The target was a DUF2383 domain-containing protein from Marinobacterium.

Target sequence: MLEARDSQVVNELIAVCVDGARFYETAAREVEDSELRILFREMGSTRQTIAEALAHKLKELGYEPDISGTLAGRMKQLYTELRARLADNGDQRYIADLESLEANALHDFKLSTHKVKSTRVAQELANHLATIQLSHDQLRALKQTRLDRI

Starting minibinder sequence: SQEERDMDLFKKMYELLRMIVKNAPSNMKELNKRIDKLAKMVKKGIDKLKGAGGEEGEKIRKELKEISREALEAILEYFDEMEKEKEEKARQ

The predicted pose of the binder on its target:
């Protein structure tokens, strides 16, 4: 049915989403632009929803989800916060760093969709790809638009 | 206050540097030594800042921000090296 390797892959993606949701929450608290604050909270909520959907799928299949996040993710969250707070334009830095985070998340989801052996799990991962792609596209466009307005 | 925000920033910088030092693989000895040195410099600056105010405090915060920018460069190198190792293991 579901192999232990597939459950580990899904747990890694859960960690990506949990770490991402926390990053968005931090960014929303720190940015000065109120429109960015709203956007980042919405994107964080979306990441949390994906993490919960994946965790629910693992439980349905008899595996224990790991929703604690990762040490590496915490390190990257701190790095990005500190870099933004030391930058001359903190809001622009958060946009750029979140765009990179979403690009990495998108890459991870694409690889994992092809890596898992369970068709049902692969379909679940693929269902979330469109959402992550939209988030990345939004941040990429926002990053470029705000650079042009400087 | 800006002073409170700066202190929060430096404490988080120290936390991140310490996390890396404690968890760095043994094959990054030179980079880990550099990061450990930066961590010690940040900690020393935080301790000095607790006993300082006014112009002396401002000078210490300025120095800590420069140290923090150097630390960000070293941390980026650490993340780049970790990414290379992850990619190499995935190909094996």
């Amino acid at each position: 049915m579901l192999e232990a390797r597939d459950s580990q892959v899904v747990n890694e993606l859960i960690a990506v989403c949990v770490d991402g949701a926390r990053f968005y929450e931090t960014a929303a608290r720190e940015v000065e632009d109120s429109e960015l604050r709203i956007l980042f909270r919405e994107m964080g909520s979306t990441r949390q929803t994906i993490a919960e959907a994946l965790a629910h799928k693992l439980k349905e299949l008899g595996y224990e989800p790991d929703i604690s996040g990762t040490l590496a993710g915490r390190m990257k969250q701190l790095y990005t916060e500190l870099r933004a707070r030391l930058a001359d334009n903190g809001d622009q830095r958060y946009i750029a760093d979140l765009e990179s985070l979403e690009a990495n998340a998108l890459h991870d989801f694409k690889l994992s969709t092809h890596k898992v052996k369970s068709t049902r799990v692969a379909q679940e991962l693929a269902n979330h790809l469109a959402t992550i792609q939209l988030s990345h596209d939004q941040l990429r466009a926002l990053k470029q638009t705000r650079l042009d307005r400087i | 206050s800006q002073e409170e925000r700066d202190m929060d920033l430096f404490k988080k910088m120290y936390e991140l540097l310490r996390m890396i030092v404690k968890n760095a693989p043994s094959n990054m000895k030179e980079l880990n030594k550099r990061i450990d040195k930066l961590a010690k410099m940040v900690k020393k600056g935080i301790d000095k800042l607790k006993g300082a105010g006014g112009e002396e405090g401002e000078k210490i915060r300025k120095e800590l921000k420069e140290i923090s920018r150097e630390a960000l460069e070293a941390i980026l190198e650490y993340f780049d090296e970790m990414e290379k190792e992850k990619e190499e293991k995935a190909r094996q």

All structures and binding outcomes were computed predictions, not laboratory measurements.

## Trial 1: Positions 16 and 76

Changing binder Leu16 to His and Leu76 to Phe was predicted to put the design behind the running best, then the starting sequence. Leu16, on helix 1, had rested against target Met75, Leu78, Tyr79 and Leu82. Histidine hydrogen-bonded to target Tyr79 but lost Met75 and Leu82, while Phe76, on helix 3, kept target Tyr79 and added Arg83. A polar ring probably suited this hydrophobic patch poorly, although the changes were not separated.

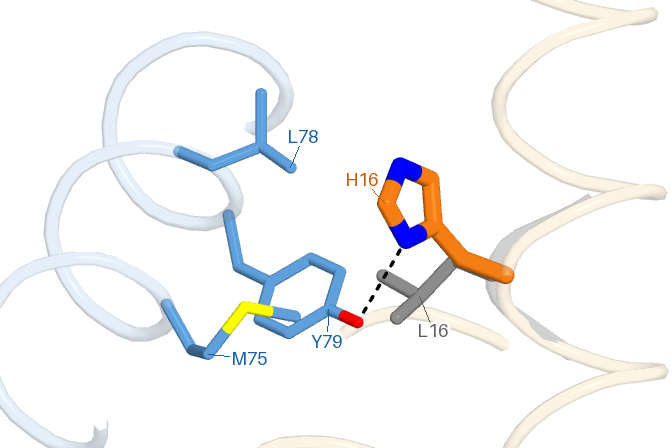
Leu16 to His near target Met75, Leu78 and Tyr79, with the old binder laid onto the new pose, the old side chain gray, the new one orange and target residues blue. Each close-up shows one of several predicted models, with close polar atoms joined by dashes; the text counts only contacts that most of the models share.

## Trial 2: Positions 57 and 69

The variant combining Gly57 to Ala and Arg69 to Tyr had higher predicted affinity and became the running best. Both positions lay on binder helix 3, but neither residue at 57 engaged the target steadily. Whereas Arg69 had only grazed target Leu86, tyrosine lay against it and hydrogen-bonded to its backbone, plausibly because it offered both a nonpolar ring and a hydroxyl.

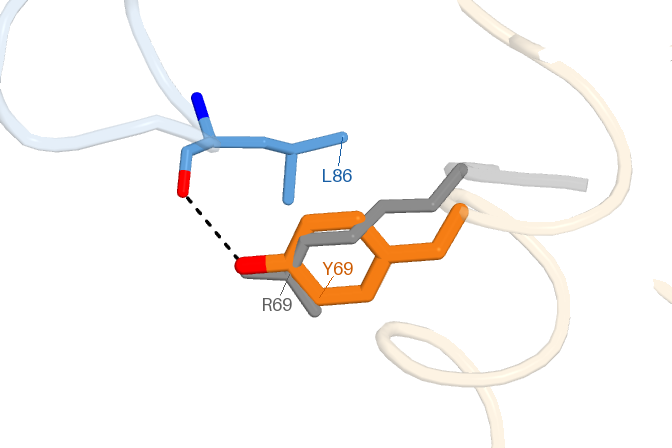
Arg69 to Tyr beside target Leu86.

## Trial 3: Positions 16 and 23

With Leu16 to Gln and Asn23 to Gly installed, the design was predicted to be an inferior binder and was set aside. Gln16 retained most of leucine's neighbours and hydrogen-bonded to the target backbone, while Gly23, further along helix 1, lost target Leu71 and Met75. The new bonding may not have repaid the cost of burying an amide, and glycine may have loosened the helix.

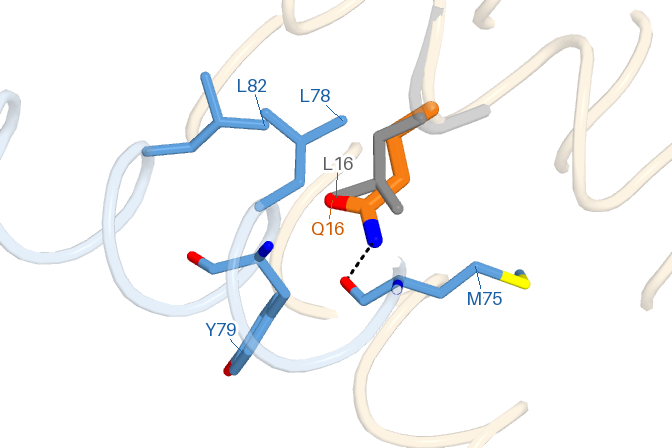
Leu16 to Gln among target Met75, Leu78, Tyr79 and Leu82.

## Trial 4: Glutamine at 23

Changing Asn23 to Gln did little to predicted binding and was not kept. The longer amide still met target Leu71 but no longer Met75, which also lost binder Ile20 and gained binder Tyr78. These shifts may have offset one another.

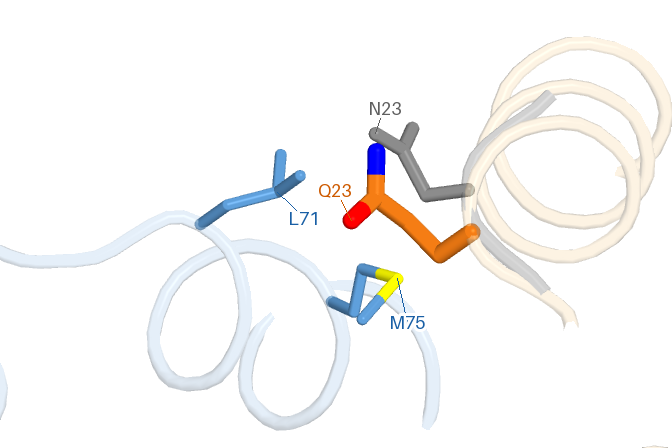
Asn23 to Gln near target Leu71 and Met75.

## Trial 5: Aspartate at 23

When Asn23 to Asp was modelled, it came out level with the running best, which stayed in place. Aspartate, close to asparagine in shape, preserved the contacts with target Leu71 and Met75. Its negative charge brought no evident benefit or penalty.

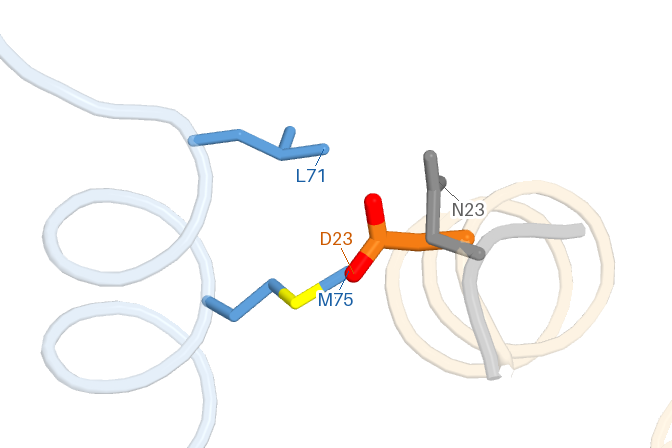
Asn23 to Asp near target Leu71 and Met75.

## Trial 6: Positions 68 and 72

The variant carrying Ser68 to Gln and Leu72 to Tyr had similar computed affinity and was not retained. On helix 3, Gln68 reached target Leu86 more fully than serine had, while Tyr72 kept target Arg83 and Leu86 but lost Tyr79. Binder Tyr69 also lost its hydrogen bond, so the larger side chains seemed merely to trade one interaction for another.

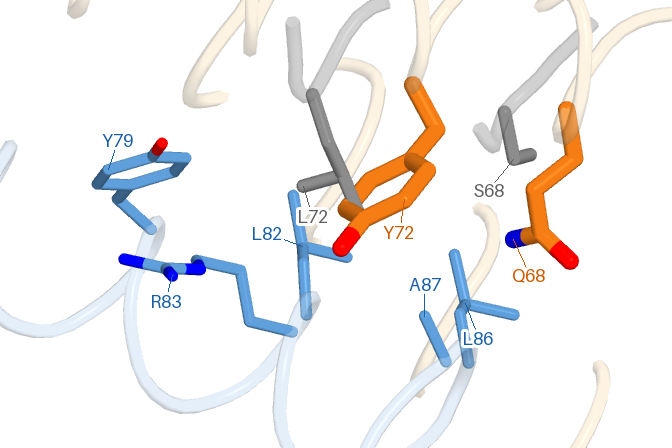
Leu72 to Tyr and Ser68 to Gln near target Tyr79, Leu82, Arg83 and Leu86.

## Trial 7: Threonine at 23

With Asn23 to Thr in place, the design was predicted to be an equivalent binder, and asparagine stayed. The branched threonine lost target Met75 and only brushed Leu71. Together with the glutamine and aspartate results, this suggested that contacts from position 23 mattered little.

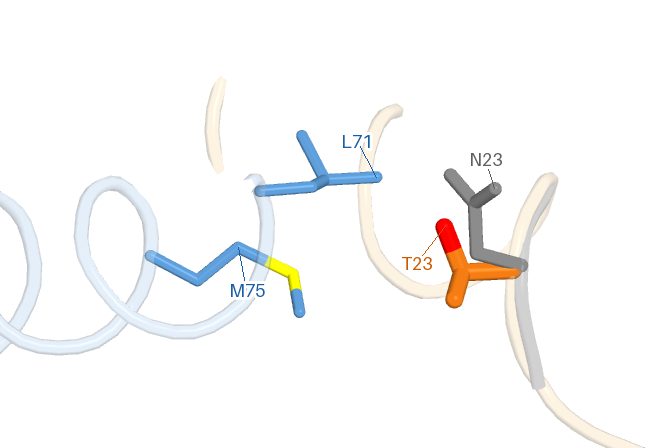
Asn23 to Thr near target Leu71 and Met75.

## Trial 8: Position 57

Reverting Ala57 to Gly left predicted binding about the same, and alanine was retained. Neither residue made lasting contact with the target. Because this variant differed from the start only by Tyr69, it pointed to that tyrosine as the source of the gain in trial 2.

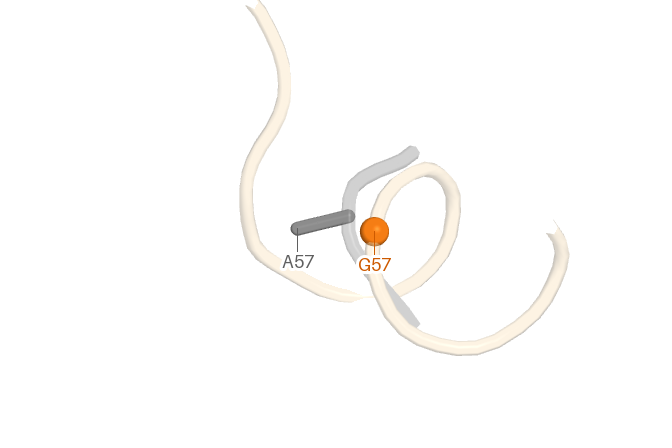
Ala57 to Gly, with no target residue close enough to be drawn.

## Trial 9: Positions 12, 13, 15 and 72

When Lys12 to Met, Met13 to Tyr, Glu15 to Asp and Leu72 to Lys were modelled together, the design fell far behind the running best and was dropped. It could not be placed reliably on the target, leaving only the old contacts as evidence. Binder Lys12 had formed a salt bridge with target Glu81, Met13 had touched target Leu82, and Glu15 had skimmed target Arg74 and Leu78. Binder Leu72 had lain against target Tyr79, Arg83 and Leu86. Losing the bridge, crowding position 13 or bringing lysine near Arg83 could each have contributed.

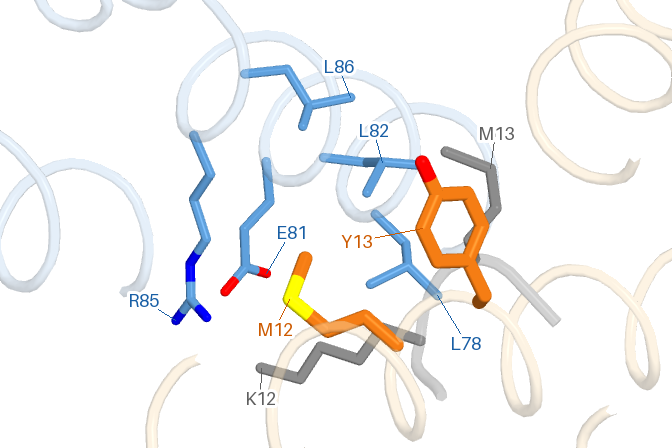
Lys12 to Met and Met13 to Tyr near target Leu78, Glu81, Leu82 and Arg85.

## Trial 10: Positions 8, 9, 16 and 20

The variant with Asp8 to Glu, Leu9 to Gln, Leu16 to Ile and Ile20 to Lys had far lower predicted affinity and was discarded. No dependable bound arrangement emerged. Previously, binder Asp8 had paired with target Arg85, Leu9 had met target Arg85 and Leu86, and Leu16 and Ile20 had shared target Met75. Polar groups at 9 and 20 may have spoiled the nonpolar face of helix 1, but the altered shapes at 8 and 16 could also have mattered.

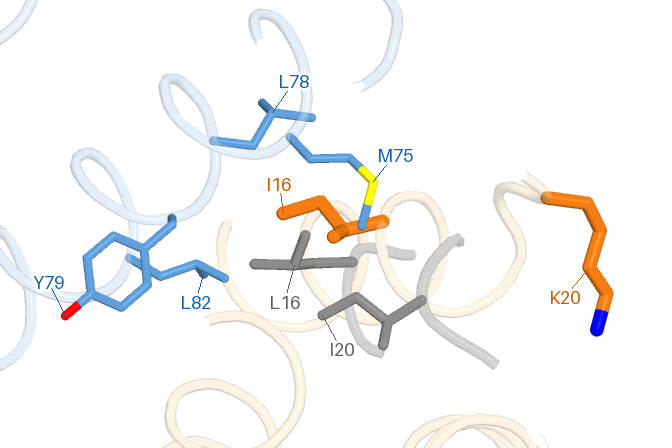
Leu16 to Ile and Ile20 to Lys near target Met75, Leu78, Tyr79 and Leu82.

## Trial 11: Position 9

With Leu9 to Met installed, the design was predicted to be a far superior binder and became the running best. Methionine touched target Arg85 and Leu86, just as leucine had. Elsewhere, binder Lys65 regained target Leu86, and binder Asn23 lost target Met75. A flexible, unbranched side chain may have fitted more closely, but the contacts did not explain so large a gain.

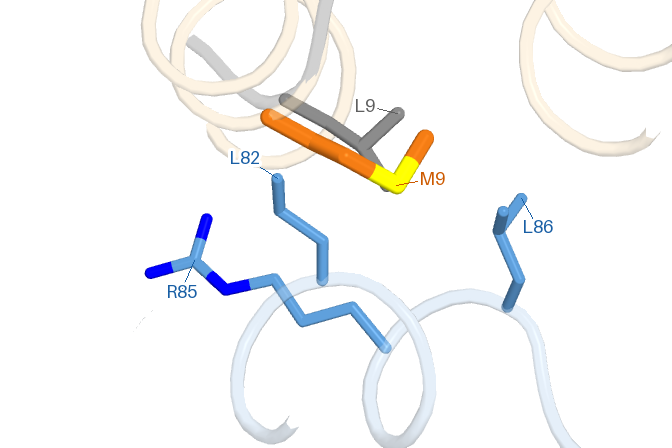
Leu9 to Met near target Leu82, Arg85 and Leu86.

## Trial 12: Positions 75 and 76

Changing binder Ile75 to Thr and Leu76 to Gln hardly moved predicted binding, and neither was kept. Both helix 3 positions remained against target Tyr79, and glutamine added a hydrogen bond to it. This site appeared to tolerate polar side chains, perhaps because tyrosine offers a hydroxyl as well as a ring.

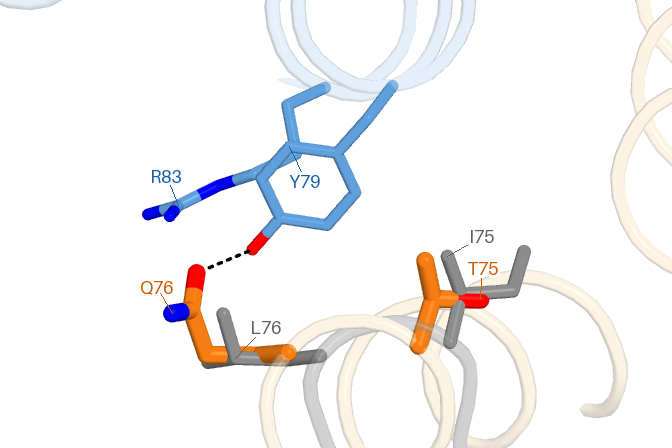
Leu76 to Gln and Ile75 to Thr near target Tyr79 and Arg83.

## Trial 13: Positions 20, 73, 75 and 83

When binder Ile20 to Ser, Glu73 to Asp, Ile75 to Val and Glu83 to Lys were modelled, the design came out ahead of the running best and replaced it. Asp73 formed a salt bridge with target Arg83 that the longer glutamate had not made. Ser20 largely withdrew from target Met75, which binder Tyr78 now reached. Val75 kept target Tyr79, and binder position 83 remained without a steady partner. The new bridge was a plausible contributor, but no change was tested alone.

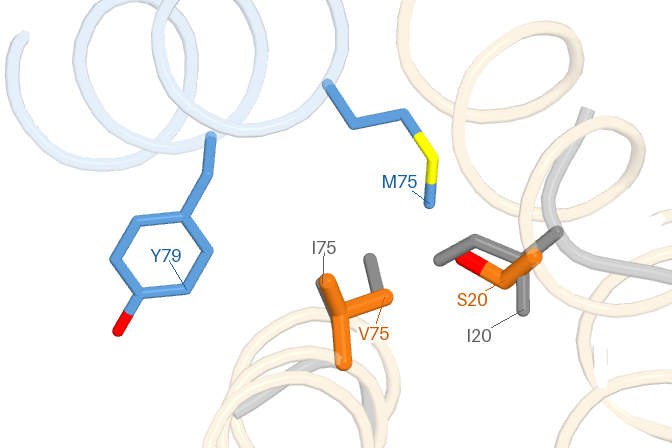
Ile75 to Val and Ile20 to Ser near target Met75 and Tyr79.

## Trial 14: Positions 32, 38, 79 and 83

The variant combining Asn32 to Ser, Leu38 to Phe, Phe79 to Met and Lys83 to Glu had similar predicted affinity and was not carried forward. Positions 32 and 38, on helix 2, stayed out of the interface. Binder Met79 preserved phenylalanine's contacts with target Met75, Lys76 and Tyr79, and binder Glu83 gained a salt bridge to Lys76, while binder Val75 lost target Tyr79. An added charge pair thus did not guarantee improvement.

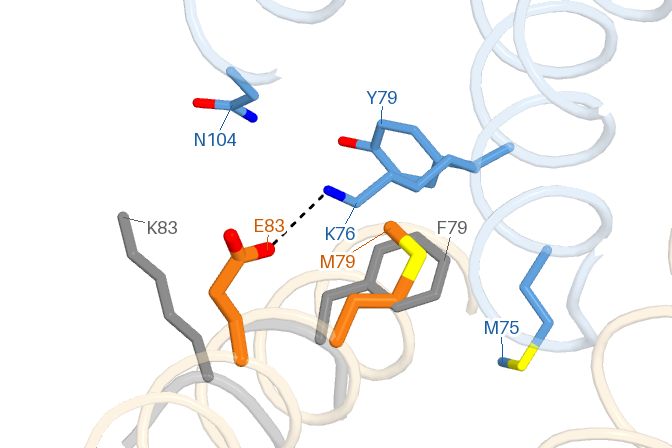
Phe79 to Met and Lys83 to Glu near target Met75, Lys76 and Tyr79.

## Trial 15: Position 16

With Leu16 to Glu installed, the design was predicted to be a far inferior binder and was rejected. Its placement on the target was too uncertain to assign contacts. Leucine had occupied the patch formed by target Met75, Leu78, Tyr79 and Leu82, where a carboxylate would probably shed water without finding a compensating charge. This single change supported the reading that polarity at 16 had also hurt the histidine and glutamine variants.

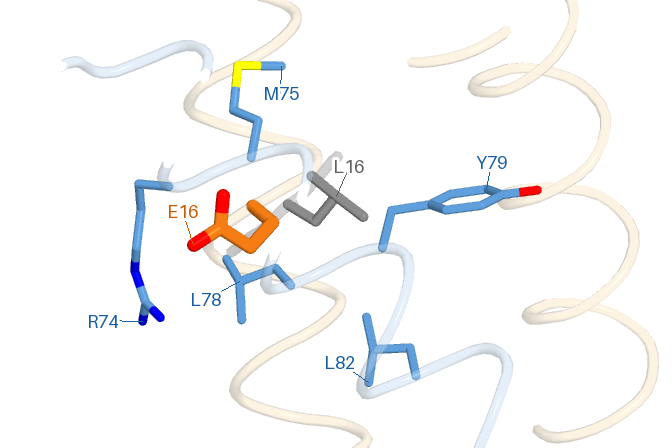
Leu16 to Glu, with the variant laid onto the earlier design's pose, near target Met75, Leu78, Tyr79 and Leu82.

## The resulting design and the target's preferences

The overall best design came from trial 13 and was predicted to bind far better than the start. It carried Met9, Ser20, Ala57, Tyr69, Asp73, Val75 and Lys83 as its new residues.

Final sequence: SQEERDMDMFKKMYELLRMSVKNAPSNMKELNKRIDKLAKMVKKGIDKLKGAGGEEAEKIRKELKEISYEALDAVLEYFDEMKKEKEEKARQ

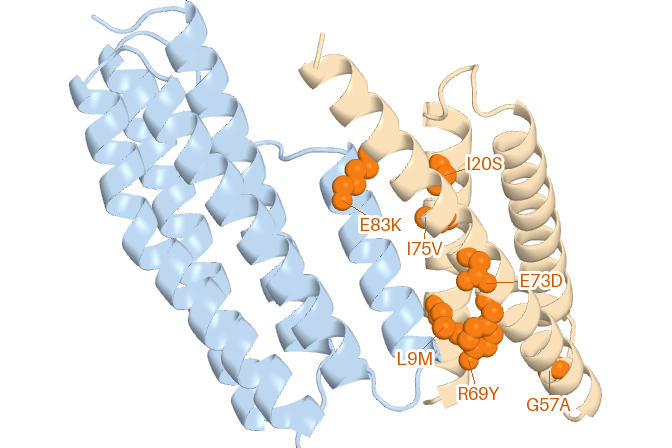
The final complex, with the target pale blue, the binder pale orange and side chains differing from the start as orange spheres.

The predictions favored a binder whose helices 1 and 3 covered target Met75, Leu78, Tyr79, Leu82 and Leu86 with largely nonpolar side chains. The best-supported binder choices were leucine at 16, methionine at 9 and tyrosine at 69, with Met13, Met19, Leu72, Tyr78 and Phe79 extending that surface. Around it, binder Arg5, Asp8, Lys12, Glu15 and Asp73 paired with target Glu30, Arg85, Glu81, Arg74 and Arg83, respectively, although no bridge was tested alone.

Binder positions 23, 57, 75 and 76 appeared more permissive. The predictions argued against negative charge at 16, probably against other polar residues there, and against combined changes that put polar or charged groups into the nonpolar face at 9 and 20 or at 72.